Student: This site on a Streptomyces ferredoxin mixes greasy side chains with charged ones and exposed loop backbone. How can a small binder cover the nonpolar parts without leaving polar groups short of partners?

The target sequence is: MTDLADFLRARIAERRAIADTIHDLGCGEIRYDATCTCGQPAFAEADLDAKLALFEDLLAEGHERNEEDHWYSCAALTDEDGNALCFDESRAPGPCDCGRDARINRRLRILARPFAGHASYQEDWAA

The starting minibinder, of 64 residues, is: SERELIDKLVDAGMELQKKTGVQILLYPLDGEFNFILALDMADPKYKEVYNQAKALFDKIKAEN

The two are predicted to dock like this:
Amino acid sequence: MTDLADFLRARIAERRAIADTIHDLGCGEIRYDATCTCGQPAFAEADLDAKLALFEDLLAEGHERNEEDHWYSCAALTDEDGNALCFDESRAPGPCDCGRDARINRRLRILARPFAGHASYQEDWAA
Amino acid sequence: SERELIDKLVDAGMELQKKTGVQILLYPLDGEFNFILALDMADPKYKEVYNQAKALFDKIKAEN
């Protein structure tokens, strides 16, 4: 989970840092050191900004939390001190069992597809 | 000259775009031009076209 998220954050940041310099082969910026005629910088910036926003929105989803009875809270939830919030000691502390991590991981794998050629890409993300 | 190198990269890249139907984009980094394919990496053609483009541009850069 964290390895894939770290990978994506790095790849989006790298591509965003150069986005305003990406051009078509025939663009005035490439051939003539002139004003851009292709529109690729604006598209790349908007595309990467949208990907980053979606990425952060996905990560913002919380685990299932039952404030009235923490027996049913997700096994992965912790308090500020790092103690399990779930009272069911047969599950907690433990991996997420409310589906949050699975849902996010599935979507992060989709977002990672454009970067599958990168040296740090892991083959088991290709599902 | 640098202008001559850029012209060669652009001309060769345009030929490859025509042959493959895959759009190639350029960006400068650390004093040299690099490329991106406007193709989903999940597309079966991605690896083949990427390797062709890399070999082509690396050859042109090495000769100039």

Tutor: We can follow that swap by swap, comparing each design with the parent, the best design so far. All the structures and binding effects here are computed, and none is measured.

Student: What happens with L26→Q in the binder's first strand and D40→A in a loop?

Tutor: Predicted affinity is lower. In the parent, binder L26 lies against target L25 and I30 and makes a backbone hydrogen bond to target H23, while binder D40 grazes target R113. The new complex cannot be modelled reliably, so contacts don't explain the loss.

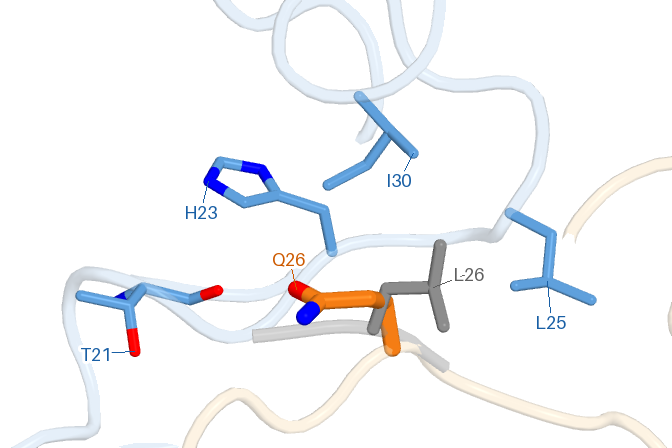
Binder L26→Q near target T21, H23, L25 and I30, with the old side chain gray, the new one orange and target residues blue. The close-ups each come from a single predicted structure, whose polar contacts are dashed; the text goes by what most predictions agree on, which may be fewer bonds.

Student: And R3→V in the first helix, with I36→W in the second strand?

Tutor: That gives a predicted loss. Binder I36 rests against target R15 and I22, and binder R3 only brushes target Y32. Tryptophan may be too bulky, but with no dependable placement for this design, that is a guess.

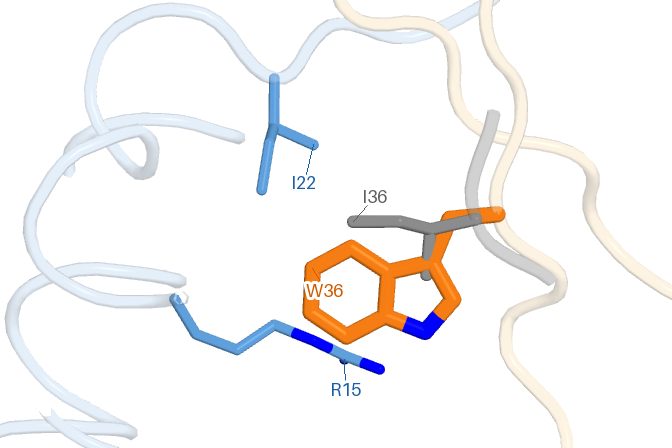
Binder I36→W beside target R15 and I22.

Student: What about V10→I in the first helix, with L26→G?

Tutor: A large predicted gain makes this the parent. Binder I10 keeps valine's contacts with target L25 and R31 and also reaches I30. Glycine gives up leucine's packing but retains the bond to target H23, which needs no side chain. Elsewhere, binder I6 and Q17 lose contacts, binder F33 meets target L25, and binder D40 and M41 engage target R113. Removing bulk may let the binder settle differently, though neither swap is isolated.

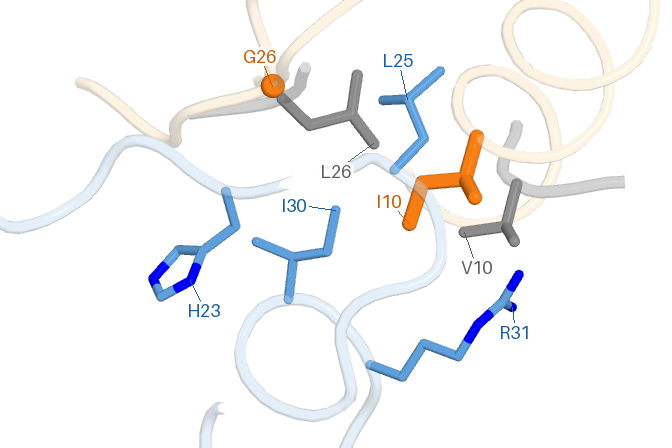
Binder L26→G and V10→I with target H23, L25, I30 and R31.

Student: How do D7→N in the first helix, I36→F, and K47→Q in the second helix fare?

Tutor: The design is a better predicted binder, and all three carry forward. Binder F36 meets target R15 and I22 as isoleucine does, perhaps covering them better with its flat ring. Binder N7 skims target R31, and position 47 trades a salt bridge with target E123 for a faint touch on A116. The credit can't be divided.

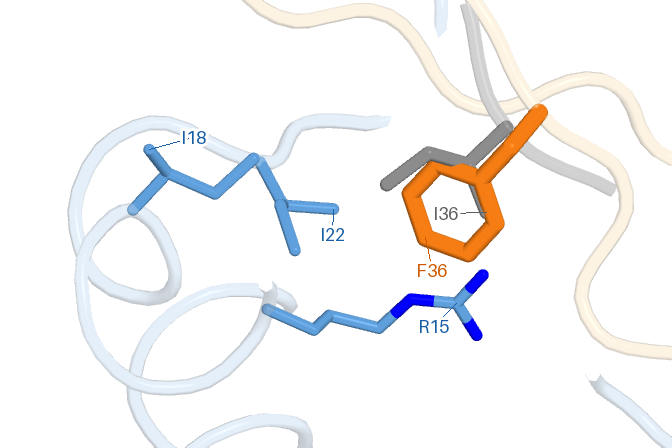
Binder I36→F among target R15, I18 and I22.

Student: What comes of I10→M with Y27→M in the first strand?

Tutor: Predicted affinity is lower. Binder M10 reaches the same residues as isoleucine, but M27 keeps only target I22, losing tyrosine's contact with I18. Binder F33 also leaves target I30, while binder P28 picks it up. Flexible methionines may fill these nonpolar spots less well than the stiffer originals.

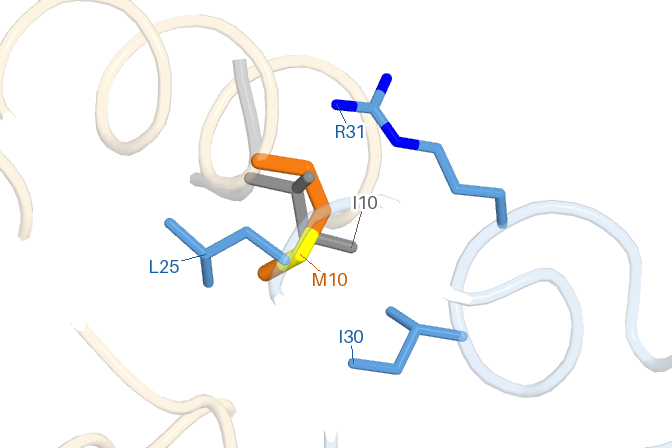
Binder I10→M with target L25, I30 and R31.

Student: Suppose the swaps are I10→K and, in the first strand, L25→R.

Tutor: The predicted loss is large. Binder R25 keeps leucine's contacts with target I22 and Q40, adding a salt bridge to D24 and a hydrogen bond to Q40. However, binder Q23 loses its own bond to target D24, and binder K10 loses target L25. The new polar contacts may not repay the cost of taking charges out of water.

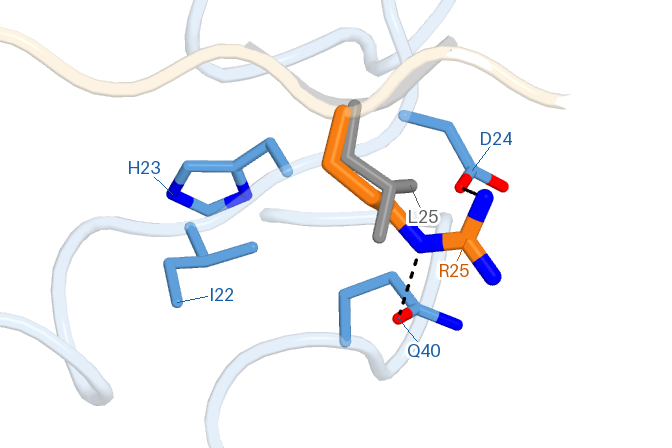
Binder L25→R near target I22, H23, D24 and Q40.

Student: What about the loop swaps Q23→S and D43→W?

Tutor: They make a much poorer predicted binder, with no trustworthy model of the complex. In the parent, binder Q23 hydrogen-bonds to target D24, and binder D43 has no steady partner. Serine may be too short for that bond, but the cause remains open.

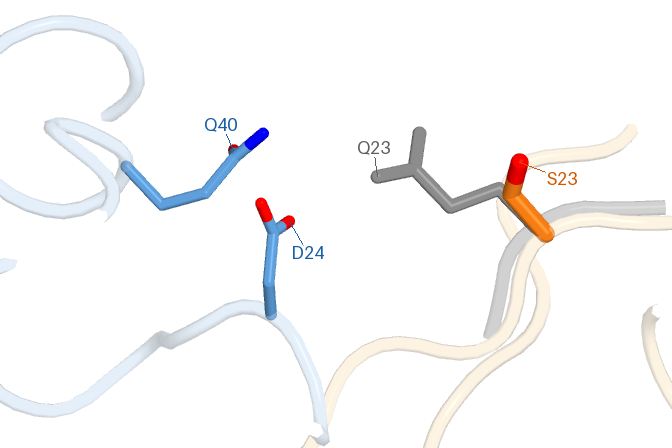
Binder Q23→S beside target D24 and Q40.

Student: And G26→L together with D40→F?

Tutor: Predicted affinity is much lower. Leucine regains target L25 and I30, but binder F33 loses target L25. Phenylalanine gives up aspartate's salt bridge to target R113 and scarcely reaches P114, and binder M41 loses its backbone bond to target R113. Both crowding in the strand and a loosened loop are plausible causes.

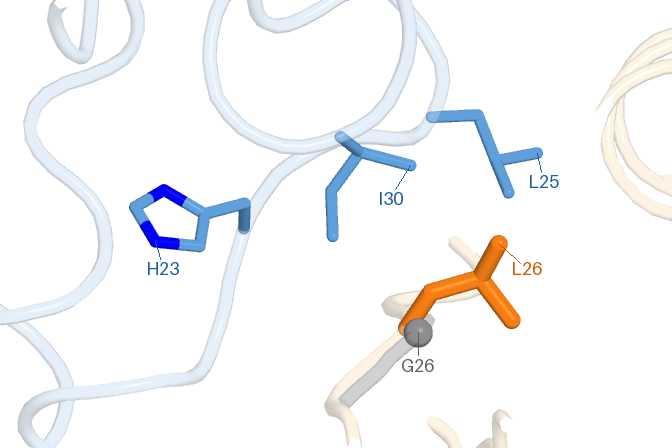
Binder G26→L with target H23, L25 and I30.

Student: How does a design with G26→A, F36→V and the loop swap M41→E compare?

Tutor: It shows a large predicted loss. Alanine adds a contact with target I30, but the small valine loses target R15 and I22. Binder E41 forms a salt bridge with target R15 and a hydrogen bond to G117, yet lacks methionine's backbone bond to R113. The additions apparently don't make up for what goes.

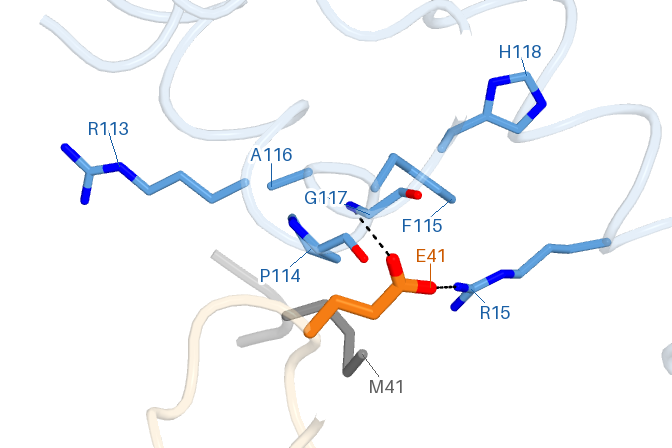
Binder M41→E near target R15, R113, P114, F115 and G117.

Student: What follows from L25→F and F36→P, plus A55→E in the second helix?

Tutor: The result is a far poorer predicted binder, whose position on the target is uncertain. The parent's L25 and F36 both touch target I22, while its A55 has no lasting contact. Proline lacks a backbone NH and often disrupts strands, so it is a suspect, though no more than that.

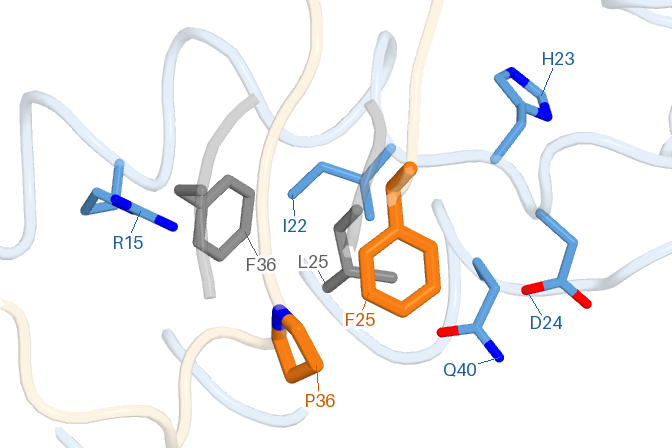
Binder L25→F and F36→P with target R15, I22, H23, D24 and Q40.

Student: What do L39→F, M41→F and A42→M do in the loop?

Tutor: They bring a large predicted loss. Binder F39 lacks even leucine's light contacts. Binder F41 lies against target A116 and G117, and binder M42 extends to target A116 and Y121, but both positions lose their backbone bonds to target R113. The extra bulk may push the loop out of alignment.

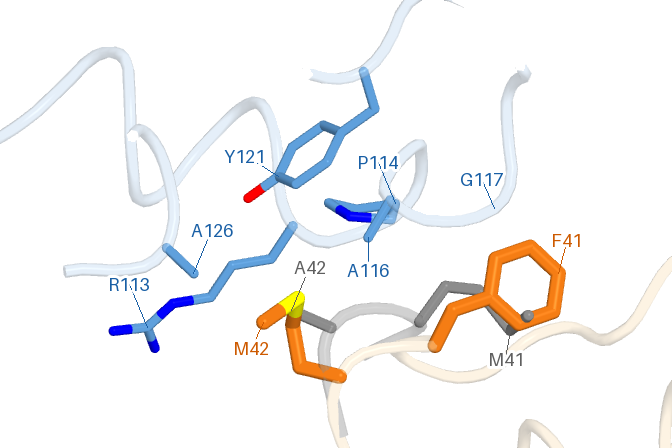
Binder M41→F and A42→M among target R113, P114, A116, G117 and Y121.

Student: And P28→I in the first strand, with L39→G?

Tutor: Predicted affinity is higher, so this becomes the parent. Position 28 shifts from target T21 to I30, a suitable nonpolar partner for isoleucine, although binder Y27 loses target I22. Position 39 stays at the fringe of the interface. Isoleucine also suits a strand better than proline, but either swap could be responsible.

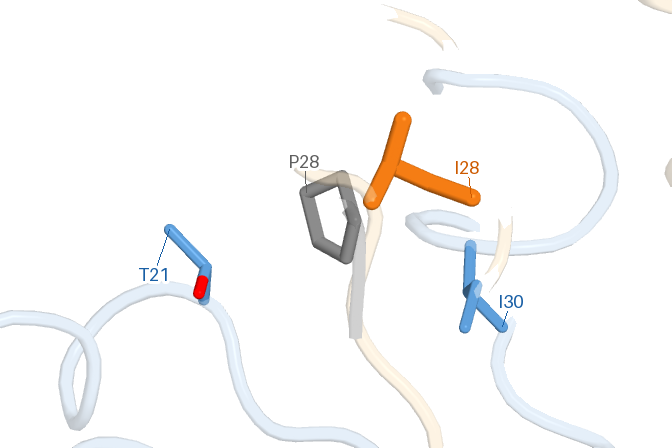
Binder P28→I with target T21 and I30.

Student: What about M14→W in the first helix, with M41→N?

Tutor: That is a predicted gain, and both swaps enter the parent. Binder W14 covers target L25 and G26, as methionine does, but offers a broader face. Binder N41 retains the backbone bond to target R113 and the contacts with P114 and A116, adding a hydrogen bond to the P114 backbone. Binder Y27 also regains target I22. The ring, the short amide or both may help.

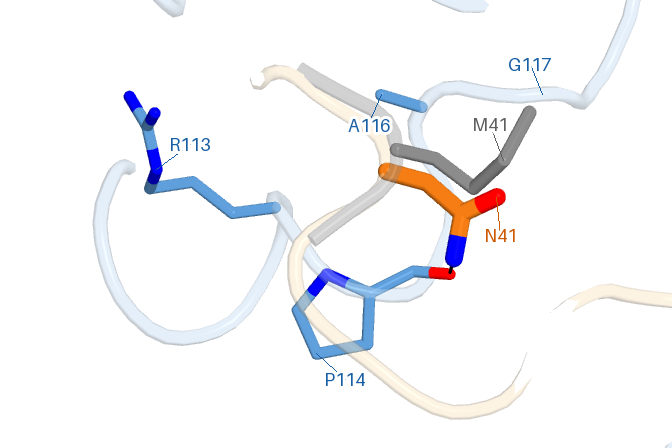
Binder M41→N near target R113, P114, A116 and G117.

Student: How about G26→S and A42→L, with Y50→I in the second helix?

Tutor: Predicted affinity is far lower. Serine adds a hydrogen bond to target H23, and position 50 only grazes target G117 either way. Binder L42 spreads onto target A116, Y121 and A126 but loses alanine's backbone bond to R113, while binder N41 loses its bond to target P114. As with methionine, a larger residue at 42 may displace the loop.

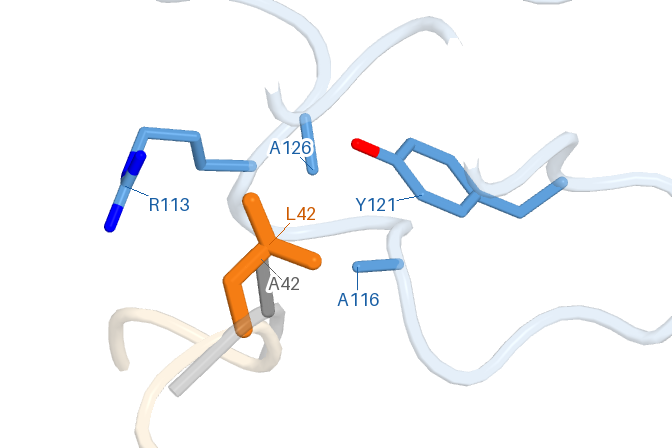
Binder A42→L among target R113, A116, Y121 and A126.

Student: Where do W14→V and N41→R lead?

Tutor: To a much poorer predicted binder. Valine still touches target L25 but no longer G26. Arginine preserves the backbone bond to target R113 but lacks asparagine's bond to P114. Reduced coverage and the missing bond could each contribute.

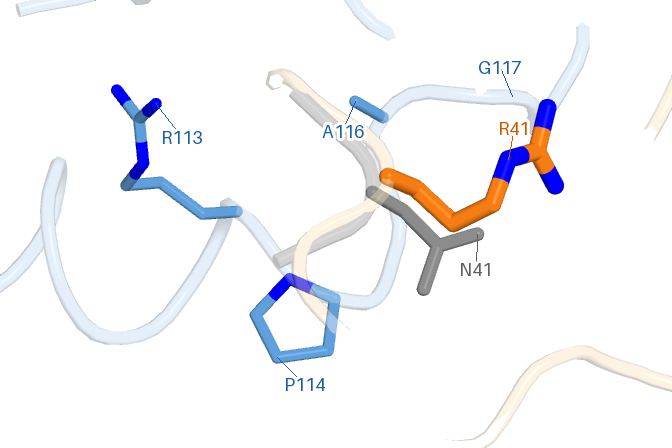
Binder N41→R with target R113, P114, A116 and G117.

Student: What is the effect of F36→S with D40→E?

Tutor: There is a large predicted loss. Serine leaves target R15 and I22, and glutamate, despite keeping the charge, has no steady hold on target R113. Binder N41 and A42 lose their backbone bonds to that arginine too, suggesting that the loop relies on support from nearby residues.

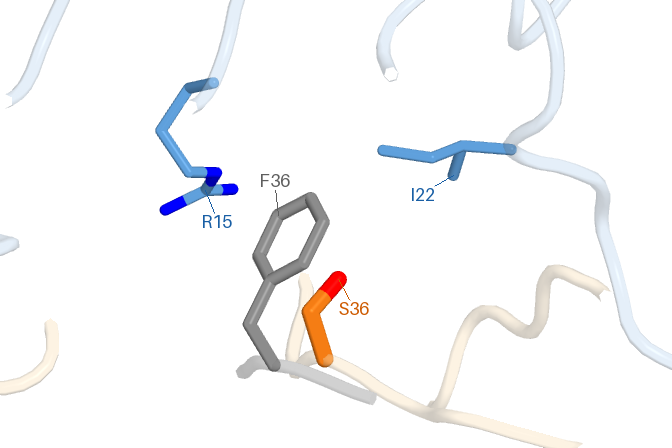
Binder F36→S beside target R15 and I22.

Student: And D40→E paired with W14→Y?

Tutor: Predicted affinity is much lower. Tyrosine keeps tryptophan's contacts with target L25 and G26. Binder E40 touches target R113 without the salt bridge, and binder A42 loses its backbone bond there. Both designs with E40 suggest that aspartate's shorter reach matters, though neither isolates it.

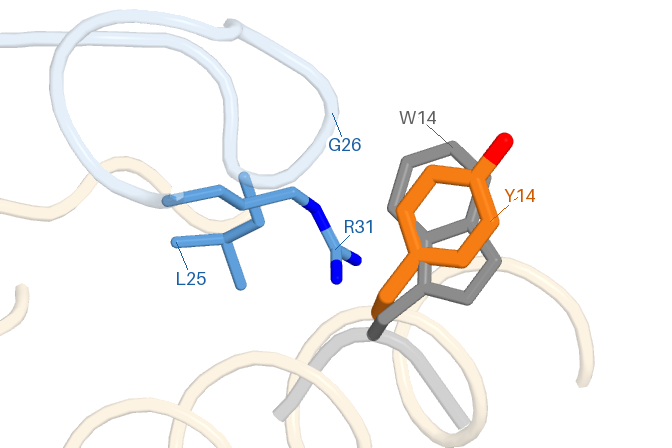
Binder W14→Y near target L25, G26 and R31.

Student: Which design is best overall?

Tutor: The parent carrying D7→N, V10→I, M14→W, L26→G, P28→I, I36→F, L39→G, M41→N and K47→Q. Its predicted affinity is far higher than the starting design's, and its interface is modelled with confidence.

Its sequence is: SERELINKLIDAGWELQKKTGVQILGYILDGEFNFFLAGDNADPKYQEVYNQAKALFDKIKAEN

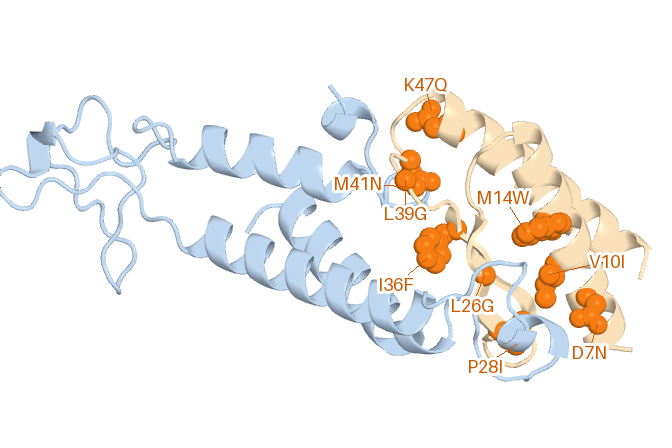
The whole final complex, with the target pale blue, the binder pale orange and side chains that differ from the start as orange spheres.

Student: So what does this target want from a binder?

Tutor: The predictions favor nonpolar cover around target L25 and I30, supplied by binder I10, W14, I24, I28 and F33, with binder D11 pairing with target R31 nearby. They favor glycine at binder 26, where the backbone bonds to target H23, and binder L25, Y27 and F36 around target I22. In the binder's loop they favor short side chains: D40 for the salt bridge to target R113, N41 for the hydrogen bond to target P114, and A42, which joins N41 in bonding to the arginine's backbone.

Because the swaps come in groups, each preference is an inference. With that caution, the predictions argue against positive charges at binder 10 and 25, a side chain at 26, small residues or tryptophan at 36, replacing D40, and bulk at 42. Above all, they disfavor gaining side-chain contacts at the expense of the loop's backbone hydrogen bonds.